# Side-chain replacements in a nanobody directed at MESH1

A protein surface rich in carboxylates, amides and histidines is a demanding one to bind, because polar groups that lose their water need new partners. The site considered here, on the guanosine-3',5'-bis(diphosphate) 3'-pyrophosphohydrolase MESH1, mixes such groups with small nonpolar residues across several helices and a loop. The binder is a 115-residue nanobody. All structures and changes in binding described here are computed, not measured.

Target sequence: MSSDAVLLLETVNFAAEKHRNQRRKDPDKTPYINHPIGVARILSHEGGVTDIQVLQAALLHDTVEDTDTSPAELEEKFGSVVAGIVQEVTDDKSLPKQERKRQQVEHAPHCSHQAKLVKLADKLYNLRDLNRCTPTGQDL

Starting nanobody sequence: QLQLVESGGGLVQAGGSMRLSCAASRNIDRYYMGWHRQAPGKQRELVAKIGWTSATYADSVKGRFTISRDNTKNTVYLQMNSLKVEDTAVYYCAAGWYGGRFDYWGQGTQVTVSS

Structure prediction before any mutation:
């Protein structure tokens, strides 16, 4: 079995490769990889989260949404639990906006504890990042 | 919306085999797919669930049933071997985006196992 440190390094390496050419929309064009790392750090450092699968999901949470990564690739490399958490935090963009919102409300009481942690850390990171640096050309 | 249609059910002798199919009306690549069954007077129960590469099974069917998917045909299968009378039920195909619940359901296909 791989140690947690090895698993985290392999996970961040995968995410860094997938986000290699992606930038945040702040004026500094921060490398995108800082976001999933920051989300995972909020969970571990501030949240006391030691569940390796939650931390891996935080590192991977935008790979399917923002890159050519498939859920099959995540499941194959990181297992069903991690891929499932990432799926839970990824919207079905094949649906109209109204239907997406309705399904989010219907899913909320069934959302796993693990996925809730990732979602909360993601929101916290983004709110703090907005205070630090307003995104270029966006109204928020 | 996603529509699911089951086929392949019917009457089979105990010890026999049967394959159910579930045709989806659109692409299912990103969906969890599953088979549930409901025997007379009983609650609907999960039989098998498949993510993208891995599957899980109810204890009562492990080693006898195999779920699979062919995304190029938008189709999910349930191969049922070594059938028992207690496998008699209406079998439902289901799909969901979230792994803990299914949002889309077929109308079901009857499987009857006679001794």

Numbering runs sequentially along each chain and follows no antibody scheme. In the starting model, the binder's CDR2 loop lies against target Pro71, Ala72 and Glu75, while CDR1 reaches target Gln87 and Asp92. CDR3 spans the target surface from Gln87 to His107 and His110. Each round makes one replacement in the working design, the best sequence up to that point, and is judged against it.

## Round 1: glutamine in place of Trp52

Swap in glutamine for Trp52 and the nanobody ends up a far weaker predicted binder. This CDR2 tryptophan rests against target Pro71, Ala72, Glu75, Ala83 and Gln87, and its backbone hydrogen-bonds to Glu75. The variant has no reliable modelled placement, plausibly because a flexible amide cannot cover the patch as an indole does.

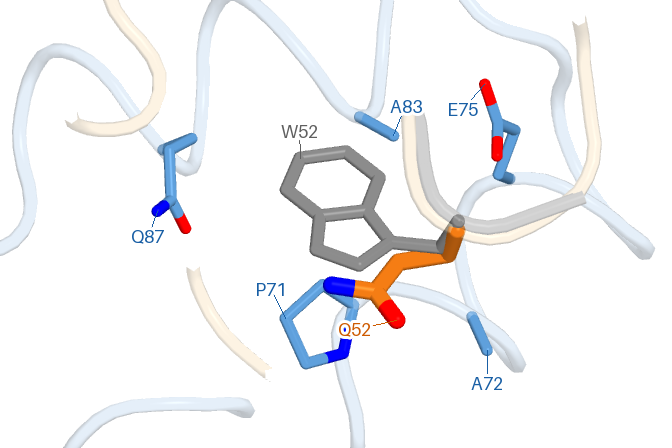
Glutamine (orange) in place of Trp52 (gray), overlaid on the earlier pose, with target Pro71, Ala72, Glu75, Ala83 and Gln87 in blue. Throughout, dashed lines are the polar contacts of just the one model drawn; the text counts only contacts that most of the models share.

## Round 2: tyrosine in place of Thr53

Computationally, the binder carrying tyrosine in place of Thr53 binds far less well than the working design. The CDR2 threonine touches target Ala72 and hydrogen-bonds to Glu75 through both backbone and side chain. The variant's pose is uncertain, but the ring may be too bulky and its hydroxyl too distant to serve the same role.

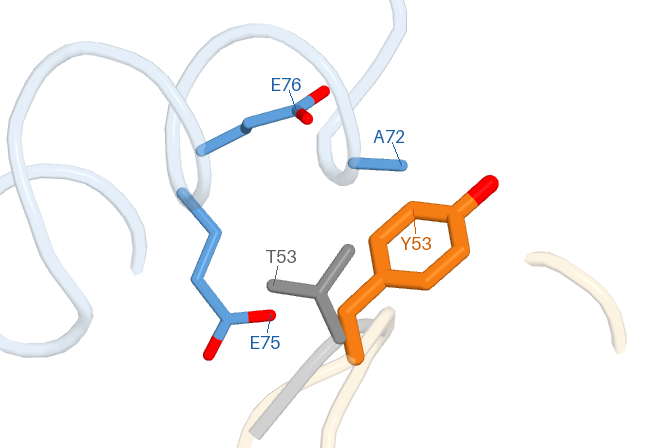
Tyrosine in place of Thr53, overlaid on the earlier pose, with target Ala72, Glu75 and Glu76.

## Round 3: glycine in place of Ser54

The variant with glycine in place of Ser54 shows greatly reduced predicted binding. The serine, also in CDR2, hydrogen-bonds to target Glu75 and Ser80. Glycine removes the hydroxyl and loosens the backbone, either of which could explain why no dependable complex emerges.

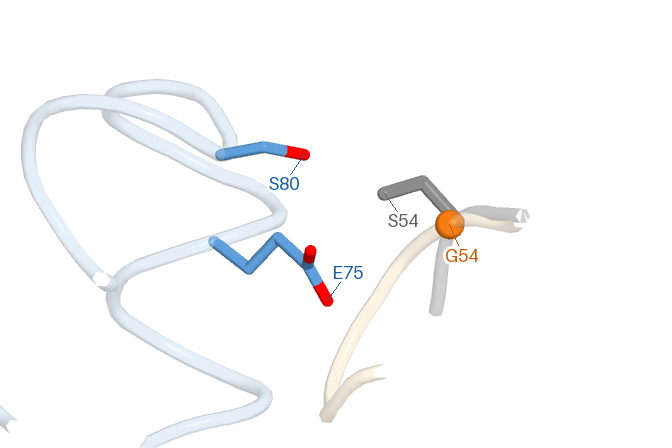
Glycine in place of Ser54, overlaid on the earlier pose, with target Glu75 and Ser80.

## Round 4: aspartate in place of Thr53

Swap in aspartate for Thr53 and predicted binding ends up far weaker. The model cannot settle on a placement. A likely cause is that the hydroxyl donating a hydrogen bond to target Glu75 gives way to a carboxylate that would repel it.

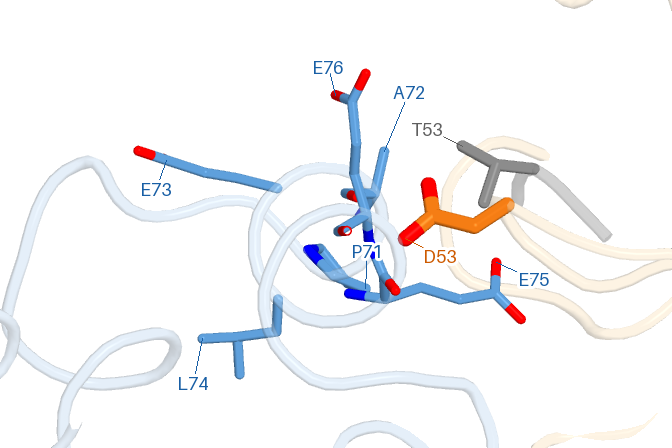
Aspartate in place of Thr53, overlaid on the earlier pose, with target Pro71 through Glu76.

## Round 5: threonine in place of Trp52

Computationally, the binder carrying threonine in place of Trp52 compares very unfavorably with the working design. As with glutamine, no trustworthy pose results. A short, branched side chain probably cannot bridge target Pro71 and Gln87 as tryptophan does.

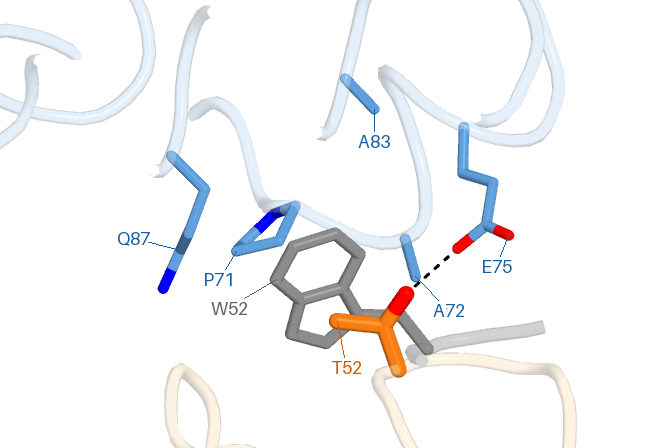
Threonine in place of Trp52, with target Pro71, Ala72, Glu75, Ala83 and Gln87.

## Round 6: serine in place of Thr53

The variant with serine in place of Thr53 shows essentially unchanged predicted binding. Serine keeps the backbone and side-chain hydrogen bonds to target Glu75 but gives up the packing against Ala72. Taken with the tyrosine and aspartate results, this suggests that a small hydroxyl-bearing residue matters and the methyl group is dispensable. The working design retains threonine.

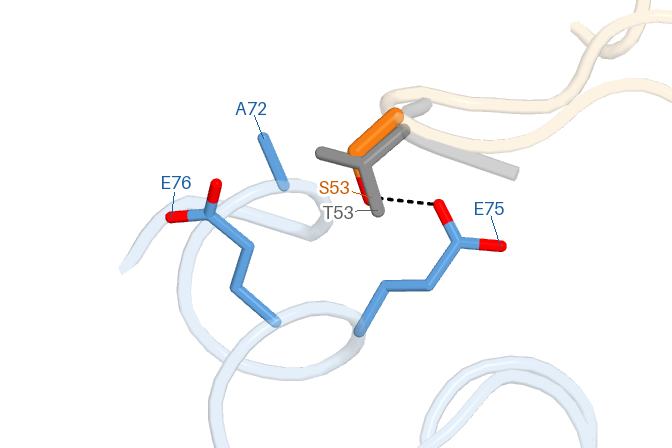
Serine in place of Thr53, with target Ala72, Glu75 and Glu76.

## Round 7: asparagine in place of Tyr32

Swap in asparagine for Tyr32 and the nanobody is expected to bind far more weakly. This CDR1 tyrosine only grazes target Gly84 and Gln87, yet the variant has no well-defined pose. The contacts do not explain so large a loss, although the ring may support the binder's own loops.

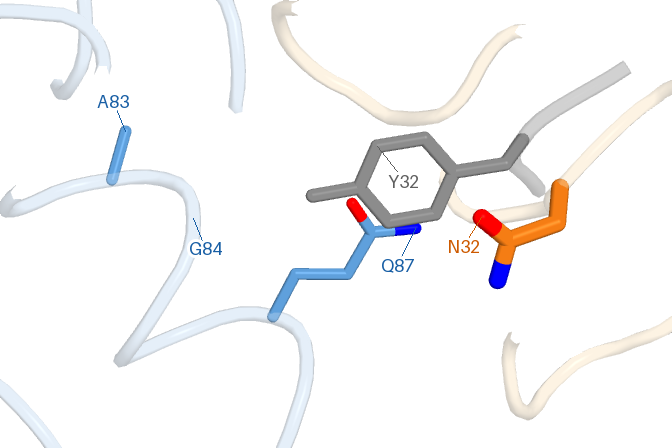
Asparagine in place of Tyr32, with target Ala83, Gly84 and Gln87.

## Round 8: lysine in place of Tyr31

Computationally, the binder carrying lysine in place of Tyr31 binds much less well than the working design. The CDR1 tyrosine hydrogen-bonds to Asp92 in the target loop. Lysine could in principle pair with that carboxylate, but no reliable complex is found, so the ring's shape may matter more than charge. The starting sequence remains the working design.

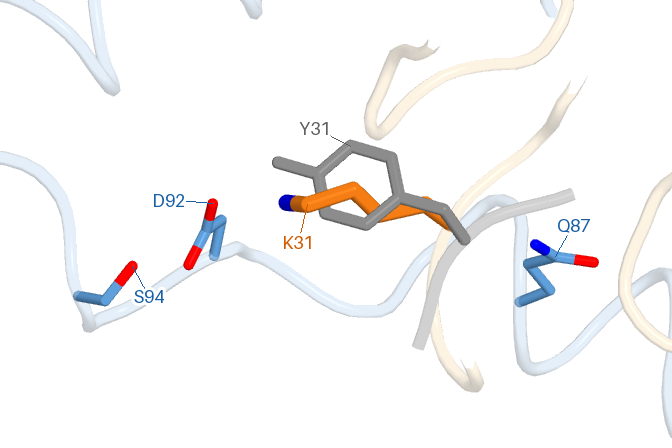
Lysine in place of Tyr31, with target Gln87, Asp92 and Ser94.

## Round 9: methionine in place of Tyr98

The variant with methionine in place of Tyr98 shows improved predicted binding and becomes the working design. The CDR3 tyrosine lies against target Glu88 and His107. Methionine keeps those contacts and adds His110, perhaps because its flexible chain fits the surface more closely. Elsewhere, binder Arg26 gains a salt bridge to target Asp92, which may also contribute.

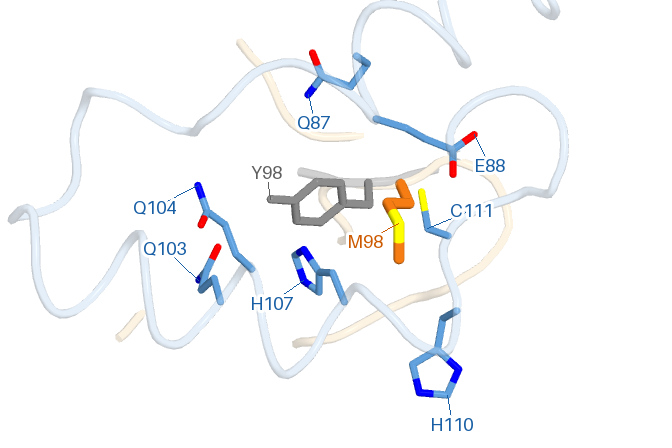
Methionine in place of Tyr98, with target residues including Glu88, His107 and His110.

## Round 10: serine in place of Gly100

Swap in serine for Gly100 and the nanobody ends up a stronger predicted binder. The CDR3 glycine has no persistent target contact, and serine only brushes target His110. Binder Arg26 loses its new salt bridge, and binder Arg30 loses a hydrogen bond to target Gln87. These contacts do not account for the gain, which might reflect a less flexible loop. Ser100 is carried forward with Met98.

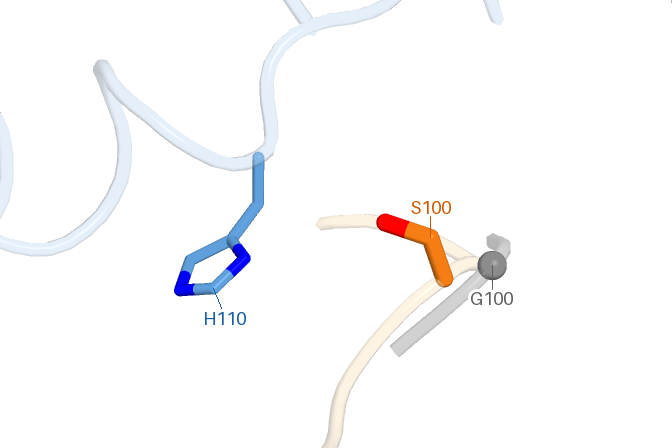
Serine in place of Gly100, with target His110.

## Round 11: lysine in place of Trp52

Computationally, the binder carrying lysine in place of Trp52 compares unfavorably with the working design. The nanobody adopts a different pose, with the lysine lightly touching target His107 and His110, away from the tryptophan's patch around Pro71 and Glu75. A charge complementary to Glu75 appears to be no substitute for broad aromatic packing, and Trp52 stays.

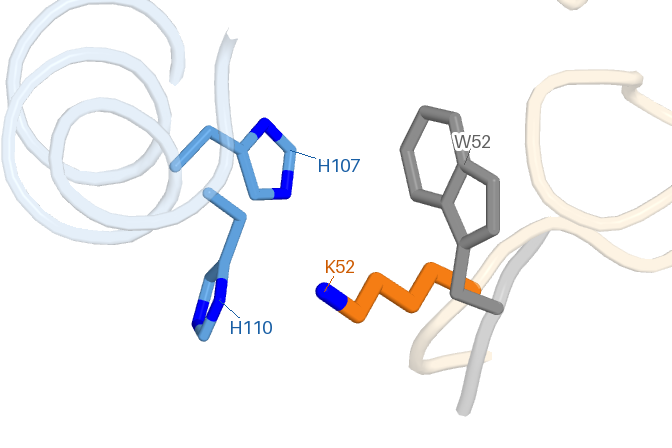
Lysine in place of Trp52, with the earlier binder overlaid on the new pose beside target His107 and His110.

## Round 12: tyrosine in place of Arg101

The variant with tyrosine in place of Arg101 shows improved predicted binding. In the working design, this CDR3 arginine packs only against target His110, whereas tyrosine covers Glu106, His107 and His110. A flat ring plausibly suits this histidine-bearing helix face. Binder Ser100 gains a hydrogen bond to the backbone of target His110, and binder Ser54 trades its bond to target Ser80 for a backbone bond to Glu75. Tyr101 joins the working design.

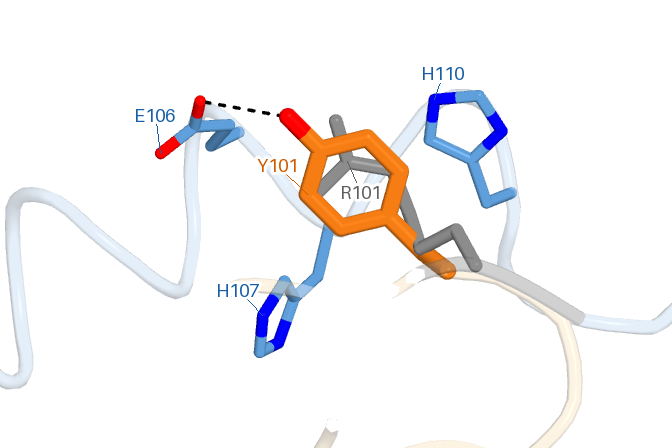
Tyrosine in place of Arg101, with target Glu106, His107 and His110.

## Round 13: serine in place of Met98

Swap in serine for Met98 and predicted binding ends up weaker. Methionine lies against target Glu88, His107 and His110, while serine scarcely reaches Glu88. Among other shifts, binder Ser100 loses its bond to the target backbone. Serine is probably too short to fill this space, and Met98 is kept.

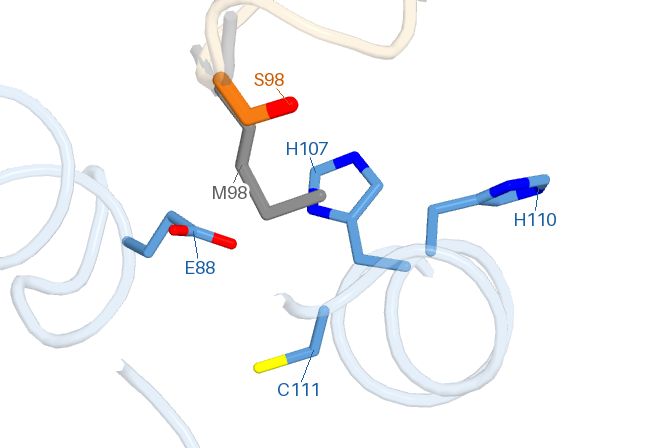
Serine in place of Met98, with target Glu88, His107, His110 and Cys111.

## Round 14: arginine in place of Gly51

Computationally, the binder carrying arginine in place of Gly51 binds far less well than the working design. The CDR2 glycine makes glancing contact with target Glu75, whereas the arginine, in a different pose, just reaches target Gln103. The original arrangement may leave no room for a long side chain next to binder Trp52. Glycine is retained.

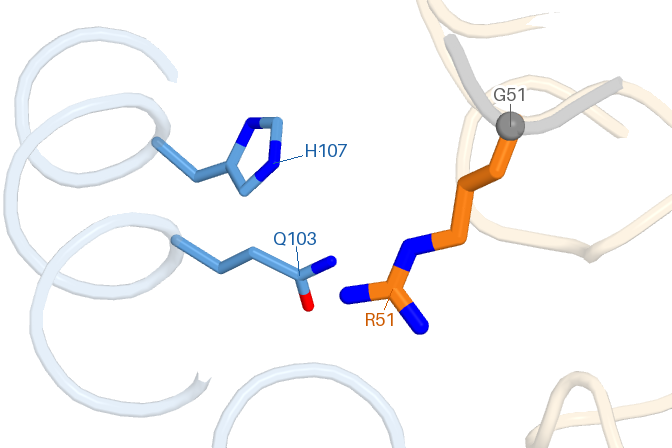
Arginine in place of Gly51, with the earlier binder overlaid on the new pose beside target Gln103 and His107.

## Round 15: phenylalanine in place of Trp97

The variant with phenylalanine in place of Trp97 shows reduced predicted binding. At this CDR3 position, either residue packs against target Gln87, Thr90, Asp91 and Asp92 and bonds to Gln87 through its own backbone. Phenylalanine, however, lacks the indole NH and loses the hydrogen bonds to the target backbone at Gln87 and Thr90. That loss probably explains the result, and Trp97 stays.

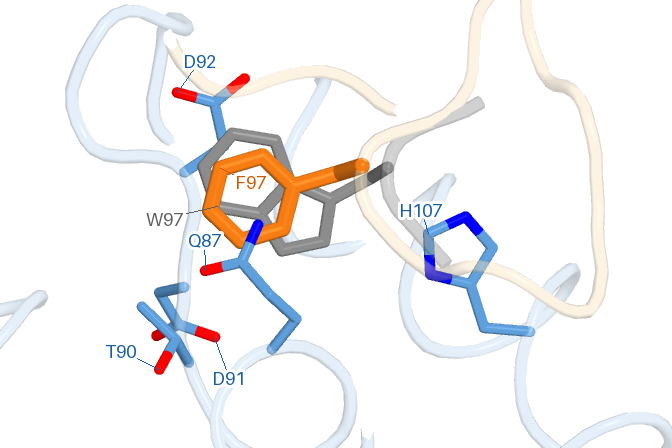
Phenylalanine in place of Trp97, with target Gln87, Thr90, Asp91, Asp92 and His107.

## Round 16: histidine in place of Met98

Swap in histidine for Met98 and the nanobody ends up a weaker predicted binder. Like the original tyrosine, histidine meets target Glu88 and His107 but misses His110. Binder Ser54 also loses its backbone bond to target Glu75. Methionine, which is kept, seems to offer a reach that neither the rigid rings nor serine can match.

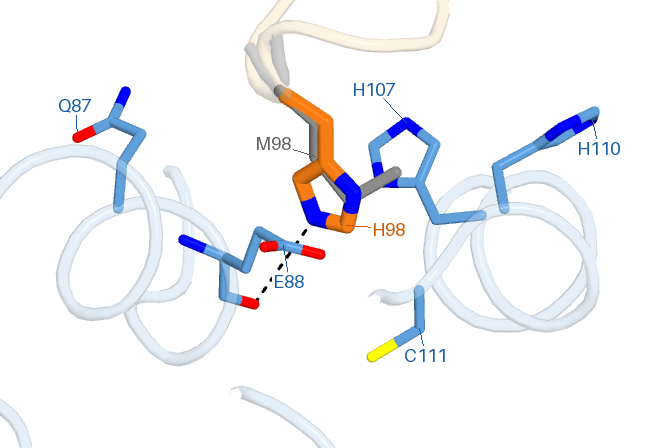
Histidine in place of Met98, with target Gln87, Glu88, His107, His110 and Cys111.

## Round 17: glutamate in place of Tyr101

Computationally, the binder carrying glutamate in place of Tyr101 compares unfavorably with the working design. Glutamate still lies against target His107 and His110 but no longer against Glu106, and binder Ser100 loses its bond to the target backbone. A smaller packing surface and repulsion from Glu106 are both plausible causes. Tyrosine is retained.

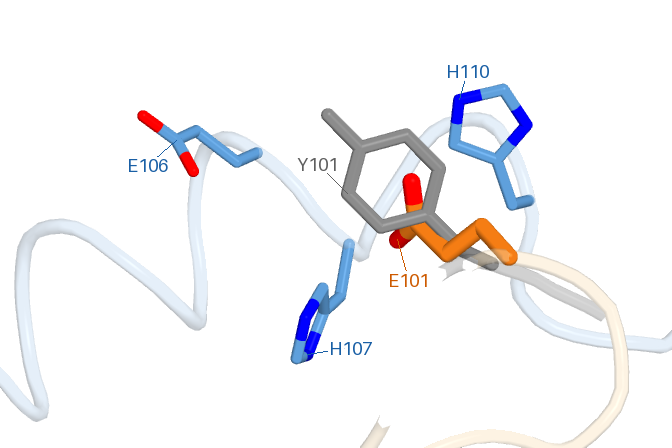
Glutamate in place of Tyr101, with target Glu106, His107 and His110.

## Round 18: tyrosine in place of Ser100

The variant with tyrosine in place of Ser100 shows reduced predicted binding and is not kept. Tyrosine packs against target Glu88 and His110 and hydrogen-bonds to Glu88 and the backbone of Ser112. However, serine's bond to the His110 backbone disappears, as do the contact of binder Met98 with His110 and the backbone bond of binder Ser54 to target Glu75. The new contacts apparently cost more than they supply.

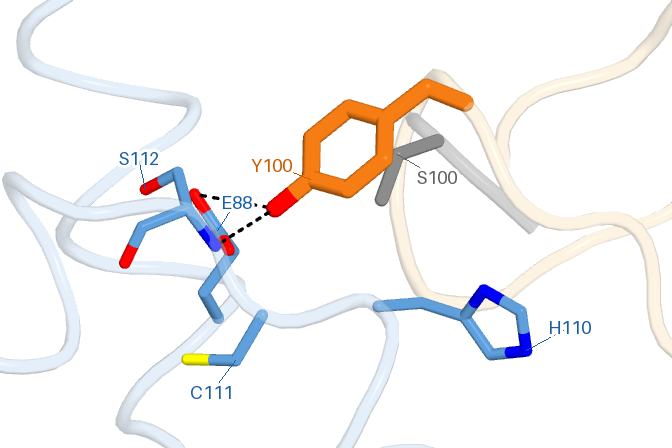
Tyrosine in place of Ser100, with target Glu88, His110, Cys111 and Ser112.

## The final design

The best design overall carries methionine in place of Tyr98, serine in place of Gly100 and tyrosine in place of Arg101, all in CDR3. Its predicted binding is far better than that of the starting nanobody, and its interface is modelled with confidence.

Final sequence: QLQLVESGGGLVQAGGSMRLSCAASRNIDRYYMGWHRQAPGKQRELVAKIGWTSATYADSVKGRFTISRDNTKNTVYLQMNSLKVEDTAVYYCAAGWMGSYFDYWGQGTQVTVSS

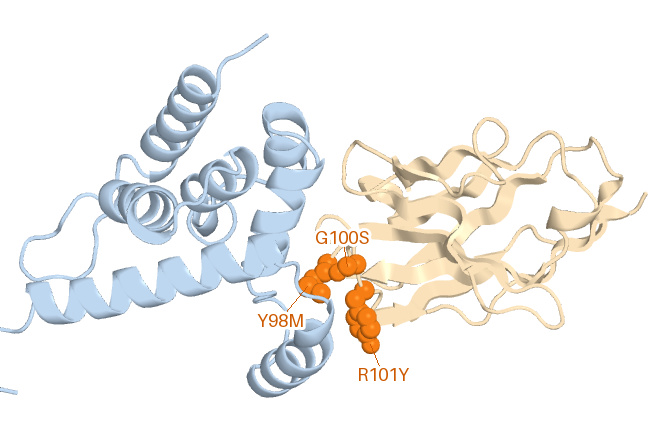
The final complex, with the target in pale blue, the binder in pale orange and side chains that differ from the start as orange spheres.

## What the predictions favor against this target

The predictions favor tryptophan anchors at binder positions 52 and 97. The first covers the helical patch around target Pro71, and the second combines packing with hydrogen bonds to the target backbone. Around target Glu75, they favor glycine at binder position 51, threonine or serine at 53, and serine at 54. Binder Tyr31 and Tyr32 also appear worth keeping, although each is compared with only one alternative.

Near target His107 and His110, the preferred binder residues are a flexible, nonpolar methionine at 98, a small serine at 100 and an aromatic tyrosine at 101.

The models disfavor smaller or non-aromatic anchors, bulky side chains at binder positions 51, 53 and 100, and carboxylates at 53 and 101, which face target glutamates. Positive charge is no shortcut either: despite the site's acidity, it lowers predicted binding at binder positions 31, 51 and 52. Close fit and well-placed neutral hydrogen-bond donors appear to serve this surface better.